Biochemist: How does a small helical protein cover a surface where hydrocarbon and aromatic side chains lie beside charged ones? The target is a carboxymuconolactone decarboxylase-like domain-containing protein from Chloroflexota, and the design is a 74-residue minibinder.

The target sequence is: MFISLISQIYKNTGEEKVSDFEELKKKSNEWREWYYDGAPKPPEVAKSTEEAFELINATLFGHIYQRPKLDGKIRSLCTIAALIVLDKPNQLPGHITGALNYGWSKEEIVELITQMLFYGGYPTAVNSLAAAAKTFAEYDERHNK

The starting binder is: SDDDSELYLELAAVIKEYGNSDVDLTSPETRKEVREEFEDIAERMKENGNDDAEVVELIFDAFFDMAEAFAALR

In silico complex, binder last:
């Protein structure tokens, strides 16, 4: 329903709204290249699912993350906190990379994992710490540290 | 290099092995055992030209800070 509603919004107003969506896609793609140290390749899925991911990415990263009421640096830490508590360690590496690119320190990110222990539980925090360890090492390697 | 990638996986594996075990992580003996594992991995990274000792130490400290905080919840 949510994805269908967003898709309907972009489709209902003709050529002008299609142009706005293409602009959001471009913003999203450029930002994601920086944020992730190279935008992740989309998974091999059905075209309808691929189009849904494209719409979500354009809306989330092309618009929501760019809104000035909450700075994108702060948004990146909020996203990490949510992924920790939801036990999504496969998605954590990309957002930890983005937080590092925004200038969060490794120490600050690890402190967040410790804080989230009290909201998501110990197994979730362990998974998140393991994902962070690997991500920090890969980040330092890519950045020639 | 492929060797460096395996060492990062070993670090993650040590974290998960001890973190998901029923071993008493508050014991000095367990802390020493885990420190030796982390230091071995860090030394092998350095031999490969990868000076990530600061990352390894950060992760070690965080792991035991979390273990102590979790024990205090009881």
């Amino acid at each position: 329903m949510f994805i269908s509603l967003i898709s309907q919004i972009y489709k209902n107003t003709g050529e002008e709204k299609v142009s706005d969506f293409e602009e959001l896609k471009k913003k999203s793609n450029e930002w994601r290249e920086w944020y992730y140290d190279g935008a992740p390749k989309p998974p091999e899925v059905a075209k309808s699912t691929e189009e849904a991911f494209e719409l979500i990415n354009a809306t989330l990263f092309g618009h929501i993350y760019q809104r000035p009421k909450l700075d994108g640096k702060i948004r990146s830490l909020c996203t990490i906190a949510a992924l920790i508590v939801l036990d999504k360690p496969n998605q954590l590496p990309g957002h930890i990379t983005g937080a590092l690119n925004y200038g969060w320190s490794k120490e600050e990110i690890v402190e967040l994992i410790t804080q989230m222990l009290f909201y998501g539980g110990y197994p979730t925090a362990v998974n998140s710490l393991a994902a962070a360890a690997k991500t920090f090492a890969e980040y330092d390697e890519r950045h020639n540290k | 290099s492929d060797d460096d990638s395996e060492l990062y996986l070993e670090l993650a594996a040590v974290i998960k092995e001890y973190g998901n075990s029923d071993v008493d992580l508050t014991s000095p003996e367990t802390r020493k055992e885990v420190r030796e594992e982390f230091e071995d991995i860090a030394e092998r990274m350095k031999e490969n030209g990868n000076d990530d000792a600061e990352v390894v130490e950060l992760i070690f400290d965080a792991f035991f800070d979390m273990a102590e905080a979790f024990a205090a919840l009881r």

Structural biologist: The binder lays its first and third helices against the target's helices. All structures and effects of substitutions here are computed, not measured. Residues we number above 100 are the target's, and the rest are the binder's.

Biochemist: The first step combines Leu9Asn, Lys16Gln, Leu58Thr and Phe70Asn. What happens?

Structural biologist: Initially Leu9 touches target Lys134, Lys16 touches Ala130, Leu58 meets Lys106, Glu107 and Val110, and Phe70 meets Leu117 and Tyr122. Predicted binding is improved, making this the current lead. Thr58 keeps Glu107 and Val110, Asn70 keeps Tyr122, Gln16 keeps Ala130, and Asn9 only grazes the surface. Polar groups may suit these margins, though no single substitution can be credited.

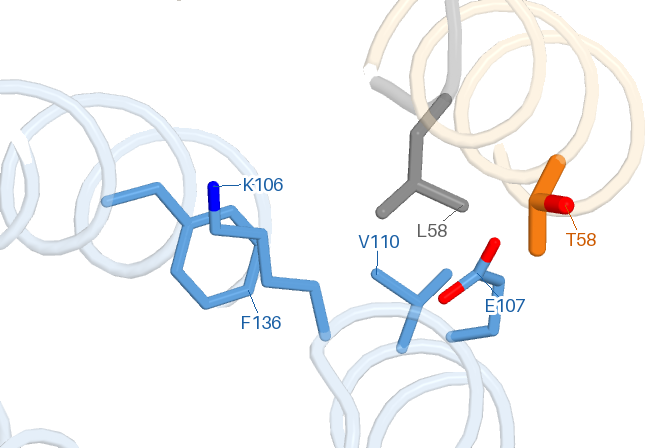
Leu58Thr near target Lys106, Glu107 and Val110, with the old side chain gray, the new one orange and target residues blue. Throughout, dashed lines are the polar contacts of just the one model drawn; only those that persist from model to model count as bonds in the text.

Biochemist: What about Asp4Glu, Ser5Ile, Ile15Tyr and Met66Val?

Structural biologist: Asp4 grazes target Lys145, Ser5 hydrogen-bonds to the Ala137 backbone, and Ile15 touches Leu129 and Ala130. Met66 nestles among Ile113, Thr114, Leu117, Tyr122, Ala125 and Leu129. The variant is predicted to bind far worse, and no reliable arrangement emerges. Shortening the flexible methionine could empty that patch, among other possible causes.

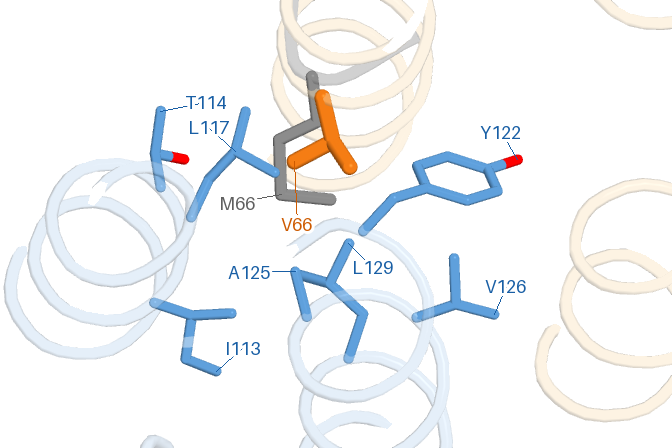
Met66Val among target Ile113, Leu117, Tyr122 and Leu129.

Biochemist: And Asp2Glu with Ala12Arg?

Structural biologist: Loop residue Asp2 lies near the similarly charged target Glu141, while Ala12 rests against Ala130 and Lys134. The pair is computed to be strongly unfavorable, leaving the binder's placement uncertain. Arginine may be too bulky here, and Lys134 could repel it.

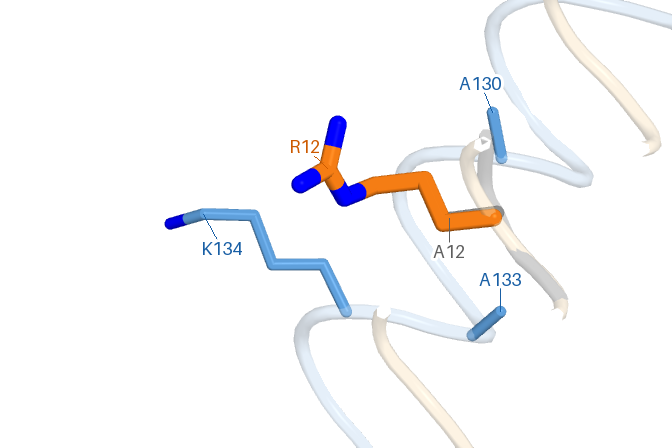
Ala12Arg beside target Ala130, Ala133 and Lys134.

Biochemist: What does Leu11Val do alone?

Structural biologist: In the current lead, Leu11 on the first helix has no consistent target contact. The variant is predicted to bind more tightly and is carried forward. Val11 touches target Ala133, and Ile59 gains Phe136, so the smaller side chain perhaps lets both helices settle.

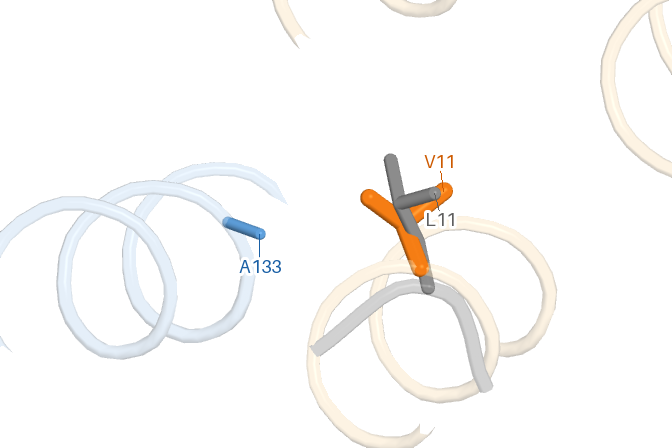
Leu11Val next to target Ala133.

Biochemist: Next come Asp3Thr, Ala13Asp, Ile15Val and Glu54Lys.

Structural biologist: Asp3 and Ala13 make no lasting contact, Ile15 touches target Leu129 and Ala130, and Glu54 sits near Glu107. Predicted binding is improved, and all four stay. Val15 keeps both partners, Lys54 brushes Glu107, and Thr58 now hydrogen-bonds to that glutamate. Relief of charge repulsion is a plausible reason, but it isn't isolated.

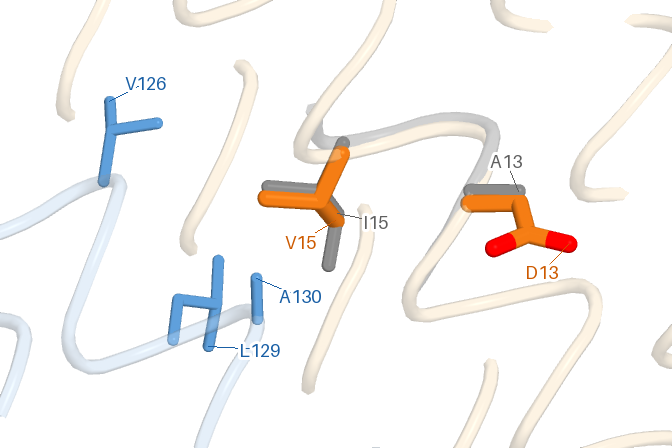
Ile15Val and Ala13Asp with target Val126, Leu129 and Ala130.

Biochemist: How do Ser5Ala, Tyr8Phe, Ser27Asp and Lys32Ala fare?

Structural biologist: Ser5 bonds to the target's Ala137 backbone, Tyr8 lies against Lys106, Phe136 and Ala137, and the other two lack stable contacts. Predicted binding is essentially unchanged, so the current lead stands. Phe8 keeps the same partners, while Ala5 loses the hydrogen bond but touches Ala137 and Glu141. The tyrosine hydroxyl seems dispensable.

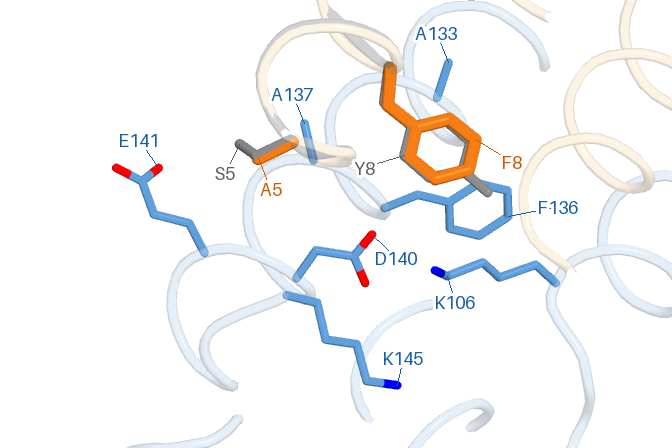
Tyr8Phe and Ser5Ala near target Lys106, Phe136, Ala137 and Glu141.

Biochemist: What of Val15Leu, Asp52His, Thr58Asn and Phe63Ile?

Structural biologist: Val15 and Phe63 both touch target Leu129, Asp52 forms a salt bridge with Lys106, and Thr58 bonds to Glu107. Predicted binding is greatly reduced. There is no trustworthy complex to inspect, though losing the salt bridge could contribute.

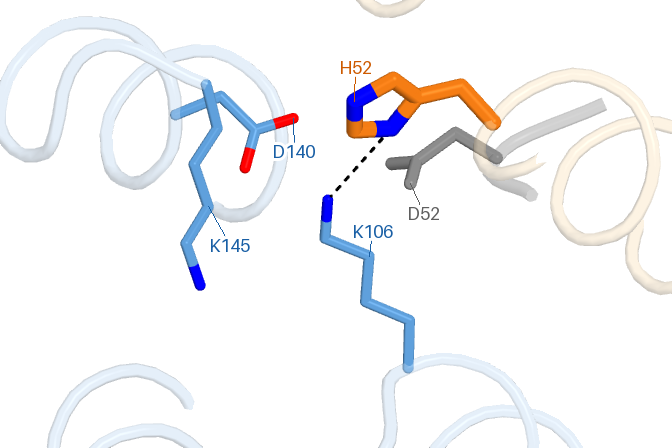
Asp52His near target Lys106, Asp140 and Lys145.

Biochemist: And Phe63Tyr by itself?

Structural biologist: Phe63, on the third helix, rests on target Leu129. The variant is predicted to bind more weakly. Tyr63 still touches Leu129, so the contacts don't explain it; a hydroxyl may be costly in these nonpolar surroundings.

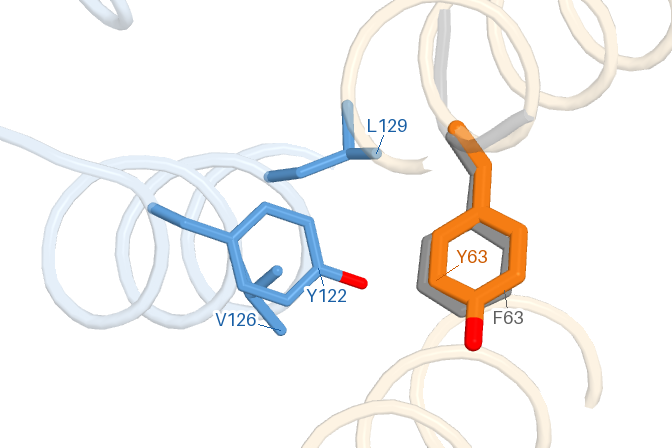
Phe63Tyr beside target Tyr122, Val126 and Leu129.

Biochemist: The next step pairs Tyr8Leu with Asn9Glu.

Structural biologist: Tyr8 spans target Lys106, Phe136 and Ala137, while Asn9 skims Lys134 and Ala137. The pair is computed to be unfavorable. Glu9 remains peripheral, but Leu8 misses Lys106. Val11 also loses Ala133, Ile59 loses Phe136, and Thr58 loses its hydrogen bond, suggesting that the ring helps seat both helices.

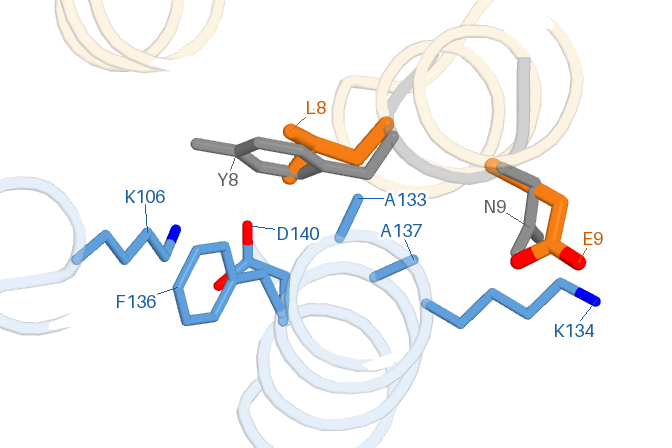
Tyr8Leu and Asn9Glu near target Lys106, Lys134, Phe136 and Ala137.

Biochemist: What follows from Gln16His, Asn20Gly, Ile59Thr and Asn70Gly?

Structural biologist: Gln16 touches target Ala130, Asn20 grazes Val126 and Asn127, Ile59 fits against Val110, Leu129 and Phe136, and Asn70 meets Tyr122. This design is predicted to bind far more weakly, without a dependable placement. Threonine may be too polar for that hydrophobic cluster, and glycines may destabilize the helices.

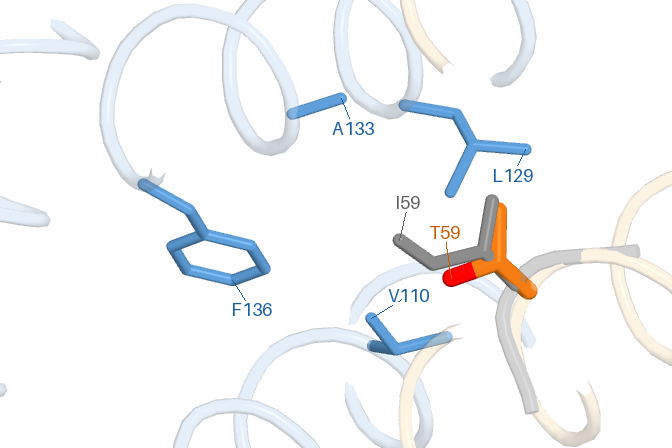
Ile59Thr among target Val110, Leu129 and Phe136.

Biochemist: What about Phe64Leu?

Structural biologist: Phe64 is on the third helix but makes no persistent target contact. Predicted binding is about the same, and the substitution isn't kept. Leu64 makes none either, which probably explains the tolerance.

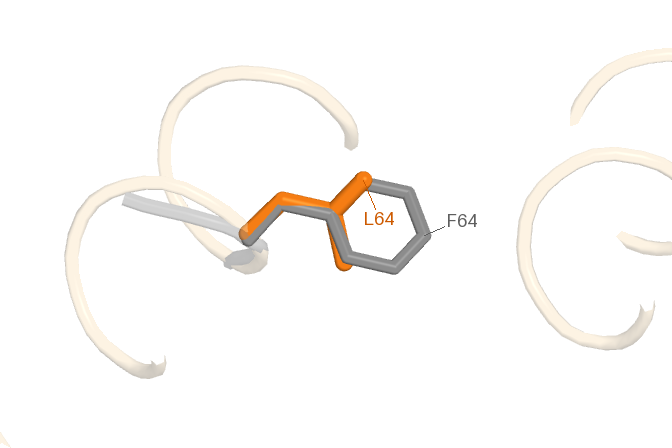
Phe64Leu, with no target residue close enough to draw.

Biochemist: And Tyr8Gln?

Structural biologist: It replaces the ring lying against target Lys106, Phe136 and Ala137. Predicted binding is sharply reduced. Gln8 hydrogen-bonds to Asp140 and the Ala137 backbone but loses Lys106. Apparently these bonds, which compete with water, cannot replace a broad aromatic surface.

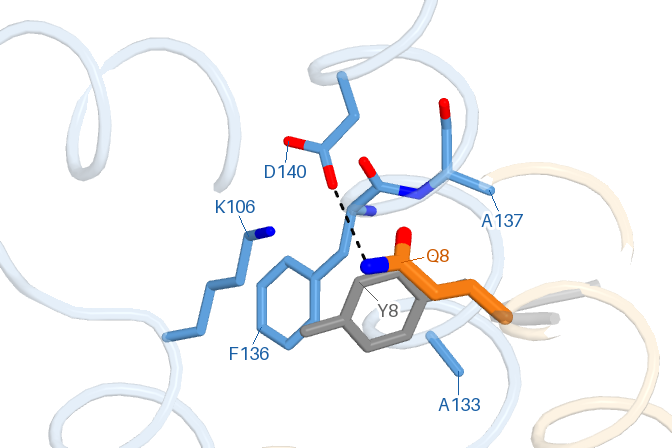
Tyr8Gln near target Lys106, Phe136, Ala137 and Asp140.

Biochemist: How about Asp4Tyr, Ile59Leu, Ala62Leu and Ala69Leu?

Structural biologist: Asp4 is near target Asp140, Ile59 touches Val110, Leu129 and Phe136, Ala62 skims Val110 and Thr114, and Ala69 meets Phe118. The set is computed to be highly unfavorable, and no clear binding geometry results. Leucines in place of alanines might prop the third helix away from the target.

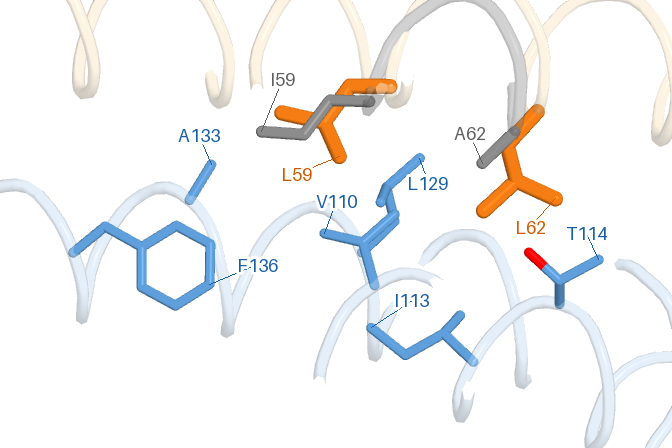
Ile59Leu and Ala62Leu near target Val110, Thr114, Leu129 and Phe136.

Biochemist: What does Phe63Leu do?

Structural biologist: Phe63 still rests on target Leu129. The variant is predicted to bind better and becomes the current lead. Leu63 only brushes Tyr122, Val126 and Leu129, but Ala62 gains Leu129, Tyr8 gains Asp140 and Ser5 gains Glu141, while Ala12 loses Ala130. A smaller nonpolar residue may let its neighbors approach more closely.

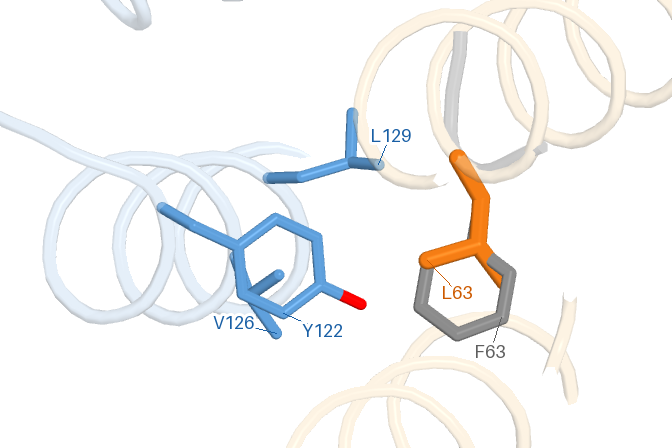
Phe63Leu beside target Tyr122, Val126 and Leu129.

Biochemist: And Val14Leu with Asn50Ser?

Structural biologist: Val14 has no regular target partner, and loop residue Asn50 grazes Lys145. The pair is computed to be favorable, and both are retained. Their own contacts stay as they were and don't explain the gain, although binder Ala67 now reaches target Tyr122.

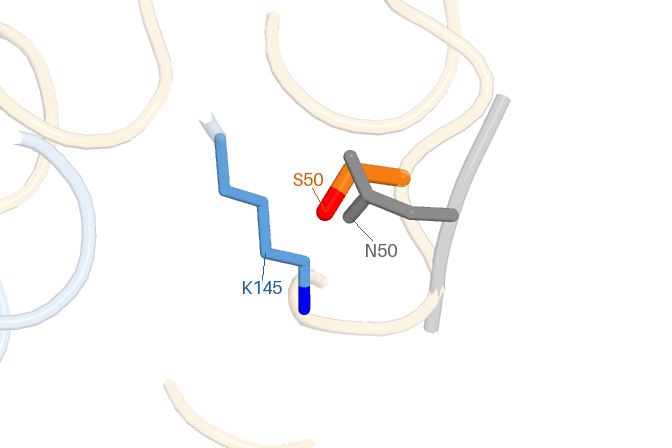
Asn50Ser near target Lys145.

Biochemist: What happens with Asp4Ser and Tyr8Val?

Structural biologist: Asp4 sits near the negative target Asp140, and Tyr8 covers Lys106, Phe136, Ala137 and Asp140. This variant is predicted to bind much worse. Val8 reaches only Ala133 and Ala137, Ser4 has no stable partner, and Ser5 loses its contacts. Losing the ring probably outweighs any relief of repulsion.

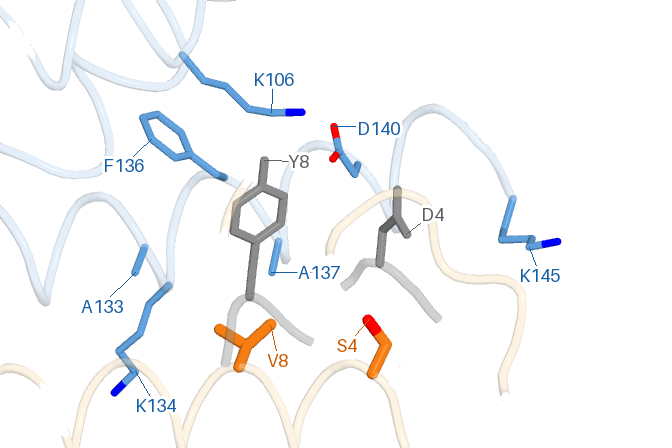
Tyr8Val and Asp4Ser near target Lys106, Phe136, Ala137 and Asp140.

Biochemist: Which design is best overall?

Structural biologist: The one carrying Leu9Asn, Lys16Gln, Leu58Thr, Phe70Asn, Leu11Val, Asp3Thr, Ala13Asp, Ile15Val, Glu54Lys, Phe63Leu, Val14Leu and Asn50Ser. It is predicted to bind far better than the starting design, with a confidently modelled interface.

Its sequence is: SDTDSELYNEVADLVQEYGNSDVDLTSPETRKEVREEFEDIAERMKENGSDDAKVVETIFDALFDMAEANAALR

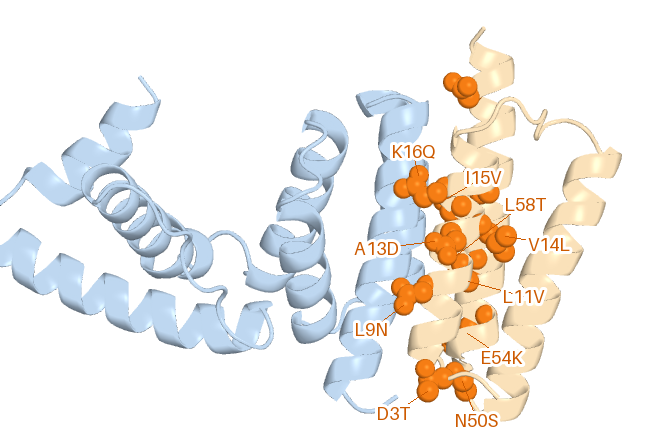
The whole final complex, with the target pale blue, the binder pale orange and side chains that differ from the start as orange spheres.

Biochemist: So what does this target want from a binder?

Structural biologist: The predictions favor an aromatic ring at binder position 8, against target Lys106, Phe136 and Ala137, and modest nonpolar residues at 11 and 63, where valine and leucine each help on their own. The best design keeps Ile59 and Met66 on the hydrophobic patch around target Leu129, and alanines at 12, 62 and 69. At the charged edge, Asp52 pairs with target Lys106 and Lys145, while Lys54 and Thr58 engage Glu107.

The predictions disfavor losing the ring at 8 or placing tyrosine at 63. They also caution against enlarging those alanines or replacing Asp52, Ile59 or Met66, though that evidence comes only from combined substitutions.